# Mutating a minibinder against a Bacillus HTH merR-type domain-containing protein

Target sequence: MTYVTSGEVCKLLNITKYTLRHYIDQDLVRPAKVTQNGYQLFDEKEIYTLYQILFLKTAGFSLKDINETFSKKSDVTLSYQDMLDKVEKQLQELVQVKQRLEHMLSIQNNLQLNRTTIQDRPTRYLKQIPHHLLKDETELDFKQIVHQKELDMSLFDERYYVIHLQDETTISYYVSNEQDYDVMLDAGSYAVKSFLAEHEEKVIEEIDTFLHEVPVEKEIEQPSYIILYENVPVSVTYQDSMVYTVEQKAGNSR

Starting binder sequence: MEEIIEAMKGASLLAVIPVAALLYLLRRARNSGGEDSEEKEAYIEDLERRIEAILEEVERKKQ

Predicted starting complex, target first:
């Protein structure tokens, strides 16, 4: 049997003596032996018990939960199954975080400022931002958004302002899916230009310049809409500007 | 254009974007290959009035 002192345990597990004392006081671990002089000694079982406690704390469990798992006196035992279910939920949340970061990185890496290009776009499913979430039809009303119980601000990370040319309206949308949408932007080739604007009124000039750069060659393929897009998480990487992208469907045949 | 941008200082996108759209429609109407007509002129005048109305509303809100 190899015995180690409390000081050696603390060094091995990178914990303080106060932390070790707390675990002993909570009956989470006991010394294997106490010497004649009162020194506490720990063997393999106690070291592994402490190691397991520290592992579960790193995984986000409370000492109360850990104690219930290791205590035979608990009327309600938190099982390893309950711990696993919690970890699996956290993993699913991290997968969503990873996917959002990959999307933002893709947008950032493909961003070409002040240059009109032709890009292929998939079908895009958009849902109208409800009027009660807009202040005076002009901007997001964050007071109303806060009151929406299950509404996450990340829903508005990507905003589309679509100018519907047939009825001459401009509508604000967020990104949705094919099961739940109000408007669909057709797949196809689009003229695309990204630009910085320090103030929102400068967007007028940028849209005007873009529309002069995109020739109208055929009346048959007249666009039904003009798209202004913003990705707010990408824009915050610019000091005093927002990044906008203006799009118009190209009138070319396939 | 500089006059419109100056008048729109402090406006939100929801005011800015309709102005951009109306300017596009105005240019398209003026540059159409069709002949001048009372209907075309009335449409152009309507677009111009709608731009001016937005500019006036933006100026009022600056108060």
């Amino acid at each position: 049997m190899t015995y180690v002192t409390s000081g050696e345990v603390c060094k091995l597990l990178n914990i303080t003596k106060y932390t070790l004392r707390h675990y002993i006081d909570q009956d989470l671990v006991r010394p294997a032996k106490v010497t004649q002089n009162g020194y506490q000694l720990f063997d393999e079982k106690e070291i592994y018990t402490l190691y397991q406690i520290l592992f579960l704390k790193t995984a986000g469990f409370s000492l109360k939960d850990i104690n219930e798992t290791f205590s035979k006196k608990s009327d309600v035992t938190l099982s390893y199954q309950d711990m696993l279910d919690k970890v699996e939920k956290q993993l699913q949340e991290l997968v969503q975080v990873k996917q959002r970061l990959e999307h933002m990185l893709s947008i950032q890496n493909n961003l070409q400022l002040n240059r009109t290009t032709i890009q292929d776009r998939p079908t895009r499913y958009l849902k109208q931002i409800p009027h009660h979430l807009l202040k005076d039809e002009t901007e997001l009303d964050f007071k109303q958004i806060v009151h929406q119980k299950e509404l996450d601000m990340s829903l508005f990370d990507e905003r589309y302002y679509v100018i519907h040319l047939q009825d001459e309206t401009t509508i604000s949308y967020y990104v949705s899916n094919e099961q739940d949408y109000d408007v669909m932007l057709d797949a196809g080739s689009y003229a695309v230009k990204s630009f910085l604007a320090e103030h929102e009124e400068k967007v007028i000039e940028e849209i005007d310049t873009f529309l002069h750069e995109v020739p109208v060659e055929k009346e048959i393929e007249q666009p039904s809409y003009i798209i202004l897009y913003e990705n707010v998480p990408v824009s915050v990487t610019y000091q005093d500007s927002m990044v906008y992208t203006v799009e118009q469907k190209a009138g070319n045949s396939r | 254009m500089e006059e419109i941008i100056e008048a729109m200082k402090g406006a939100s996108l929801l005011a800015v974007i309709p102005v951009a759209a109306l300017l596009y429609l105005l240019r398209r109407a003026r540059n159409s290959g069709g002949e001048d007509s009372e209907e075309k002129e009335a449409y152009i005048e309507d677009l111009e009035r709608r731009i001016e109305a937005i500019l006036e509303e933006v100026e009022r809100k600056k108060q």

All structures and outcomes here are computed by a structure prediction model, not measured, and real binding may differ.

## 1. R28D

Binder Arg28, in helix 2, only grazes target Gln222. What happens when its charge is reversed?

Result: The modelled interface improves, and R28D is carried forward. Asp28 forms a salt bridge with target Lys218, and binder Tyr24 gains contact with target Val216. An acid probably suits this spot because it complements the nearby lysine.

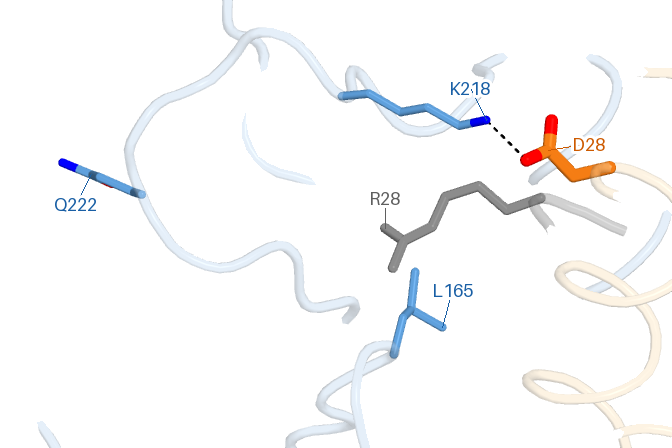
R28D with target Leu165, Lys218 and Gln222, showing the old side chain in gray, the new in orange and target residues in blue. In every panel, a dashed line is a polar contact in that particular model; only those that persist from model to model count as bonds in the text.

## 2. L14Y and Y43R

Binder Leu14, in helix 2, rests against target Thr138, Tyr161 and Thr170, while Tyr43, in helix 3, makes no lasting target contact. How do tyrosine and arginine fare in their places?

Result: The pair is predicted to strengthen binding, and both mutations join the running best. Tyr14 lies against target Asp136, and Arg43 brushes Glu168. Binder Ser12 and the Leu13 backbone gain hydrogen bonds to target Glu139, though Leu13 loses some nonpolar contacts. Either mutation could be responsible.

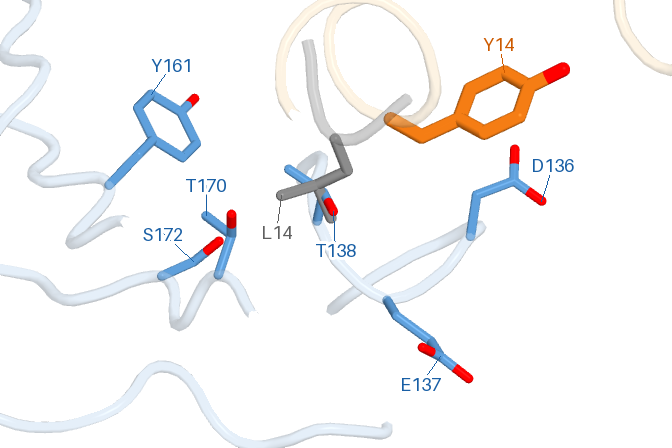
L14Y with target Asp136, Glu137, Thr138, Tyr161 and Thr170.

## 3. Y14E and R43N

Binder Tyr14 touches target Asp136, and Arg43 lies just within reach of Glu168. What follows if they become glutamate and asparagine?

Result: This variant is expected to be a weaker binder. Glu14 makes a backbone hydrogen bond to target Thr138 but brings its negative charge close to Asp136. Asn43 has no persistent contact, and the hydrogen bonds to target Glu139 disappear. Repulsion is plausible, though the two mutations cannot be separated.

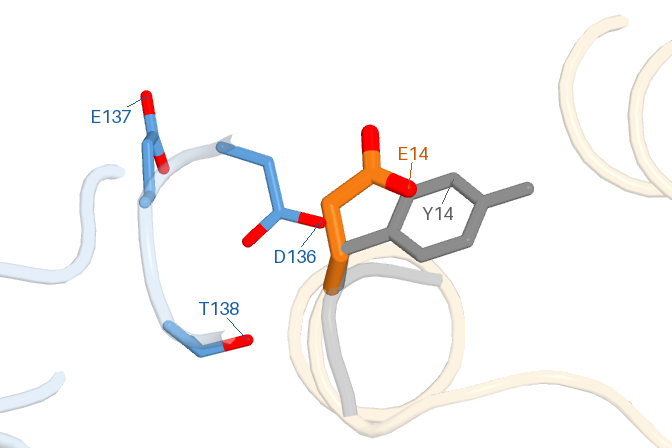
Y14E with target Asp136, Glu137 and Thr138.

## 4. R50Q

Binder Arg50, in helix 3, forms a salt bridge with target Glu168. What does neutral glutamine do here?

Result: R50Q is predicted to impair binding. Gln50 only skims Glu168. Being shorter and uncharged, it cannot keep the salt bridge, which likely explains the loss.

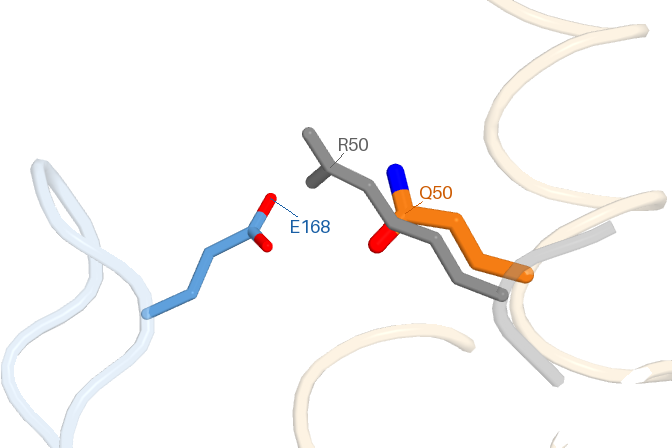
R50Q with target Glu168.

## 5. L13E

Binder Leu13, in helix 2, sits against target Glu139, Tyr161 and Glu200, with a backbone hydrogen bond to Glu139. How does glutamate fare here?

Result: The modelled interface deteriorates sharply. Glu13 still touches Tyr161, and its backbone now bonds to target Thr138, but its charge lies near Glu139, Glu200 and Glu230. Binder Arg27 also loses target His212. Replacing a nonpolar side chain with an acid among other acids is probably costly.

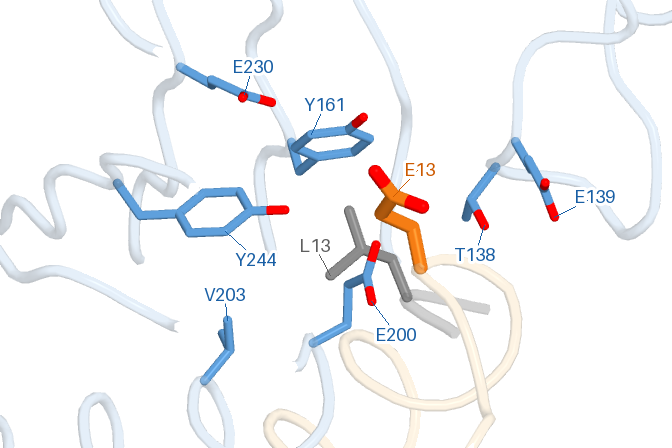
L13E with target Thr138, Glu139, Tyr161, Glu200 and Glu230.

## 6. L13F

Phenylalanine is nonpolar like binder Leu13, but larger. What does it do against target Glu139, Tyr161 and Glu200?

Result: L13F is predicted to be very harmful. Phe13 keeps the leucine's contacts and adds target Val203, Leu228 and Tyr244, while binder Ser12 loses its hydrogen bond to Glu139. These contacts do not explain so large a drop. The rigid ring may fit poorly despite touching more of the target.

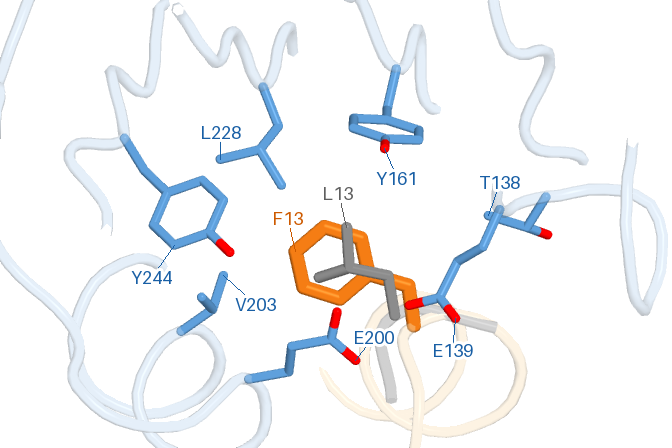
L13F with target Glu139, Tyr161, Glu200, Val203, Leu228 and Tyr244.

## 7. M1R and L13R

Binder Met1, at the chain's start, touches target Asp208, and Leu13 lies by Glu139, Tyr161 and Glu200. What happens with arginine at both positions?

Result: Binding is predicted to weaken greatly. Yet Arg1 forms a salt bridge with Asp208, and Arg13 pairs with target Glu200 and Glu230 and hydrogen-bonds to Tyr244, though it leaves Glu139. Neither mutation can be blamed alone. Taken together, the position 13 variants suggest a need for leucine's size and nonpolar shape, which charge pairing does not replace.

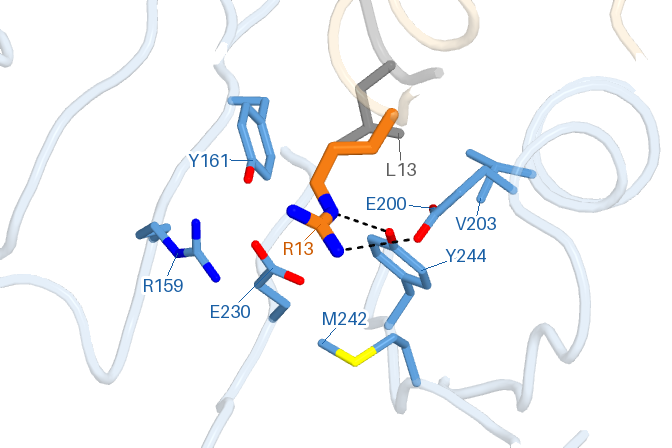
L13R with target Tyr161, Glu200, Glu230 and Tyr244.

## 8. P18Q

Binder Pro18, in helix 2, has no regular contact with the target. Does changing it to glutamine matter?

Result: P18Q is predicted to be helpful and enters the running best. Gln18 also stays clear of the target, but other contacts shift. Binder Tyr14 gains target Glu137 and a backbone hydrogen bond to Thr138, Ile5 trades target Ile204 for Glu201, and the hydrogen bonds to Glu139 are lost. Proline lacks a backbone NH for helical hydrogen bonding, so replacing it may let the helix settle better.

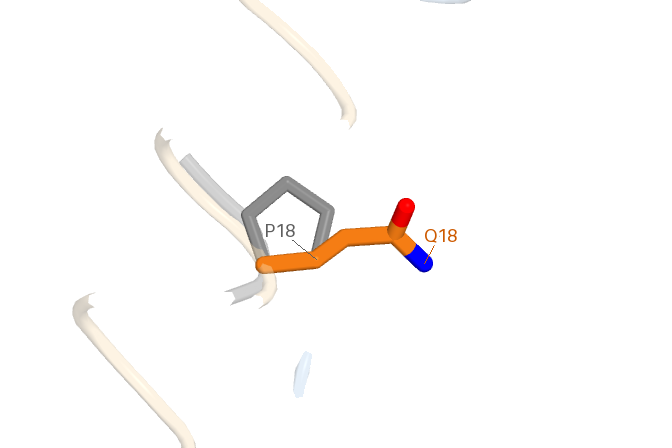
P18Q, with no target residue close enough to be drawn.

## 9. S12D

Binder Ser12, in the loop before helix 2, now hydrogen-bonds to target Asp136. What is the effect of aspartate?

Result: The modelled interface deteriorates. Asp12 touches Asp136, but like charges stand where the hydrogen bond was, a likely cause. Elsewhere, binder Arg43 gains a salt bridge to target Glu168, while Asp28 loses its bridge to Lys218.

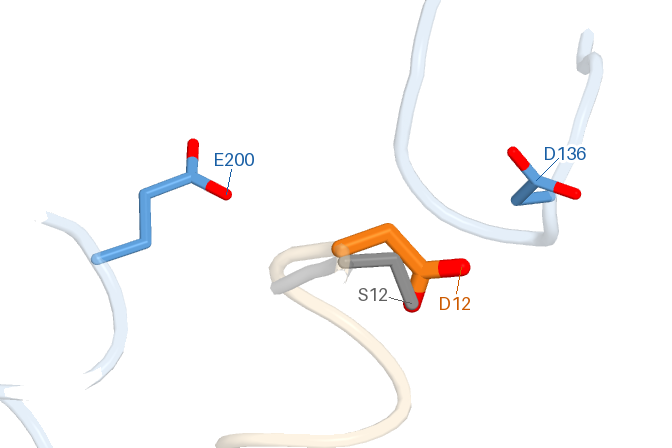
S12D with target Asp136 and Glu200.

## 10. R27K

Binder Arg27, in helix 2, forms a salt bridge with target Asp208 and lies against His212, with a hydrogen bond to it. How does lysine compare?

Result: R27K is predicted to weaken binding. Lys27 keeps the interactions with His212 but not the salt bridge, and binder Tyr24 loses target Val216. Positive charge alone seems insufficient, perhaps because it takes arginine's longer, branched end to engage both partners.

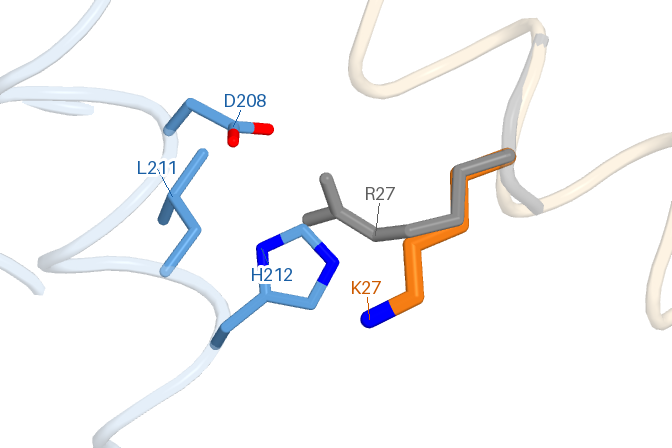
R27K with target Asp208, Leu211 and His212.

## 11. I17K

Binder Ile17, in helix 2, nestles against target Ile163, Thr170 and Leu228. What happens with lysine here?

Result: The variant is expected to be a much weaker binder. Lys17 touches target Tyr161, Ile163 and Thr170 but loses Leu228. Farther along, binder Tyr24 and Asp28 lose their holds on target Val216 and Lys218. The likely problem is a charge on a largely nonpolar patch, with no salt bridge to compensate.

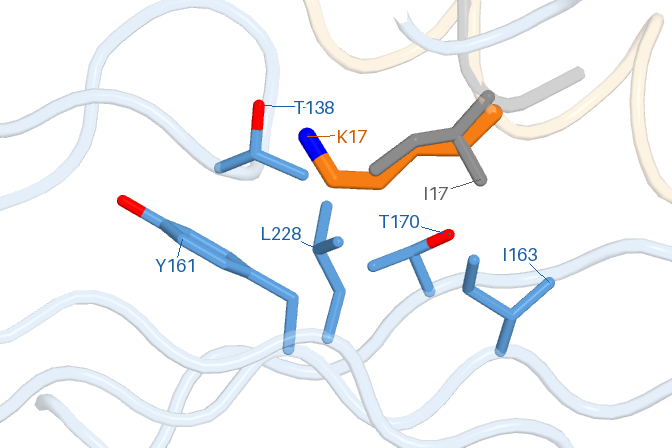
I17K with target Tyr161, Ile163, Thr170 and Leu228.

## 12. R27L

Binder Arg27 links target Asp208 and His212. How does a nonpolar leucine do in its place?

Result: R27L is predicted to be harmful. Leu27 leans on His212 but makes neither the hydrogen bond nor the salt bridge, and binder Asp28 parts from target Lys218. As with lysine, losing the bridge to Asp208 may be the key.

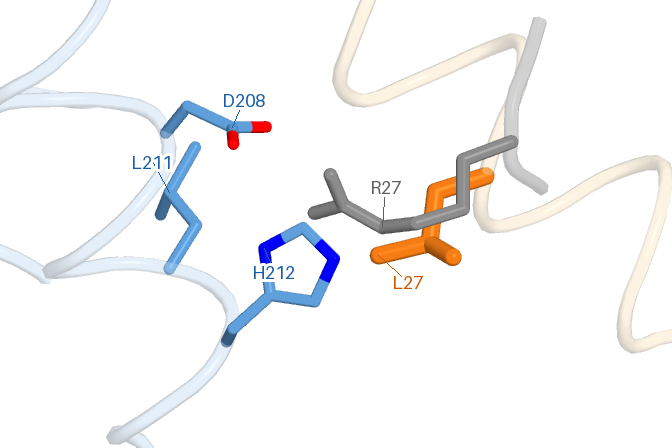
R27L with target Asp208, Leu211 and His212.

## 13. Y24F and R27V

Binder Tyr24, in helix 2, covers target Leu165, Leu211 and Val216, and Arg27 engages Asp208 and His212. What do phenylalanine and valine do, respectively?

Result: Together they are predicted to impair binding. Phe24 retains Leu165 and Leu211 but not Val216, and Val27 makes no sustained target contact. The other position 27 variants make valine a plausible cause, while the effect of removing the tyrosine hydroxyl remains unresolved.

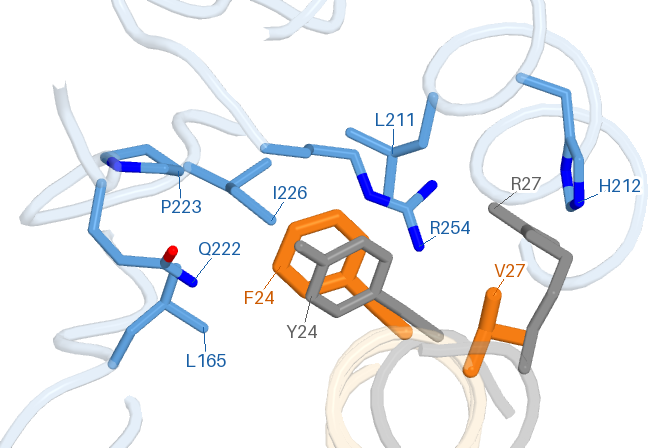
Y24F and R27V with target residues including Leu165, Leu211 and His212.

## 14. K9V and V16I

Binder Lys9, in a loop, touches target Glu201, and Val16, in helix 2, meets Glu200, Glu201, Val203 and Ile204. How do valine at 9 and isoleucine at 16 fare?

Result: This variant is expected to bind more weakly. Both positions keep their partners, so local contacts offer little explanation. Binder Tyr24 and Asp28 lose target Val216 and Lys218. Extra bulk at 16 or the loss of positive charge near Glu201 could be responsible.

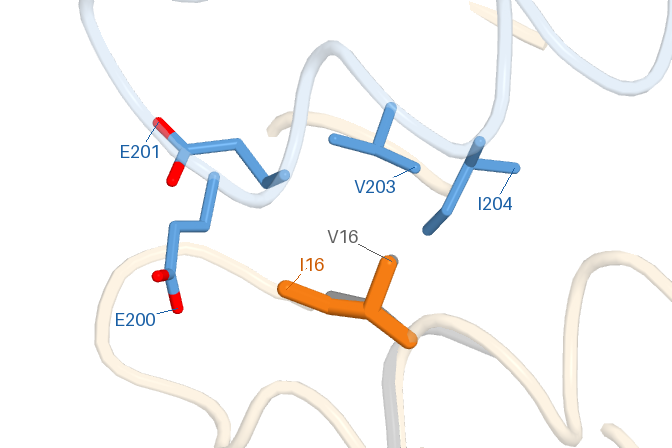
V16I with target Glu200, Glu201, Val203 and Ile204.

## 15. I5W

Binder Ile5, in helix 1, lies along target Glu201 and Glu205. What happens when it becomes tryptophan?

Result: I5W is predicted to impair binding severely. Trp5 keeps only Glu201, which binder Val16 no longer touches. Binder Tyr24 loses target Val216, and Asp28 swaps its salt bridge to Lys218 for a hydrogen bond to Gln222. The bulky ring may shift how the whole binder sits.

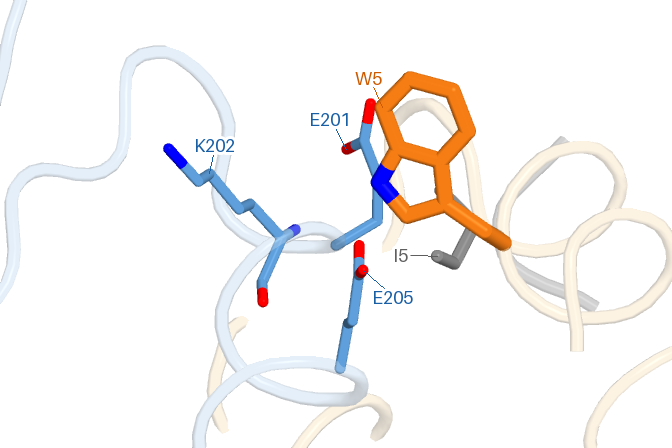
I5W with target Glu201, Lys202 and Glu205.

## The final design

The best design overall is variant 8, carrying L14Y, P18Q, R28D and Y43R. It is predicted to bind far better than the starting design, and its interface is modelled with confidence.

Final binder sequence: MEEIIEAMKGASLYAVIQVAALLYLLRDARNSGGEDSEEKEARIEDLERRIEAILEEVERKKQ

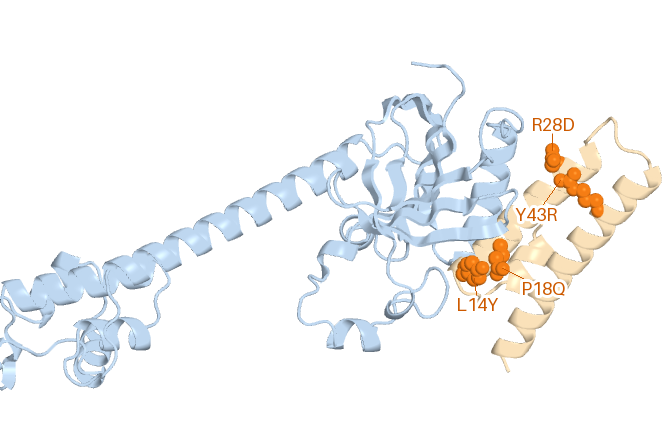
The final complex, with the target in pale blue, the binder in pale orange and side chains that differ from the start as orange spheres.

## What this target wants from a binder

The predictions favor a nonpolar face on binder helix 2. Leu13 fits against target Tyr161, Val203 and Tyr244, and Ile17 against Ile163, Thr170 and Leu228. Binder Val16 and Tyr24 extend this face, and Ile5 supports it from helix 1. Glutamine is preferred to proline at 18, probably for the helix's sake.

Around that face, the predictions favor matched polar partners: binder Arg27 with target Asp208 and His212, Asp28 with Lys218, Arg50 with Glu168, and Ser12 with Asp136. Tyr14 and Arg43 are supported only as a pair.

They argue against acids near the target's acidic residues, charges at binder positions 13 and 17, large rings at 5 and 13, and the tested replacements of Arg27 and Arg50. Extra contacts alone do not mean stronger predicted binding.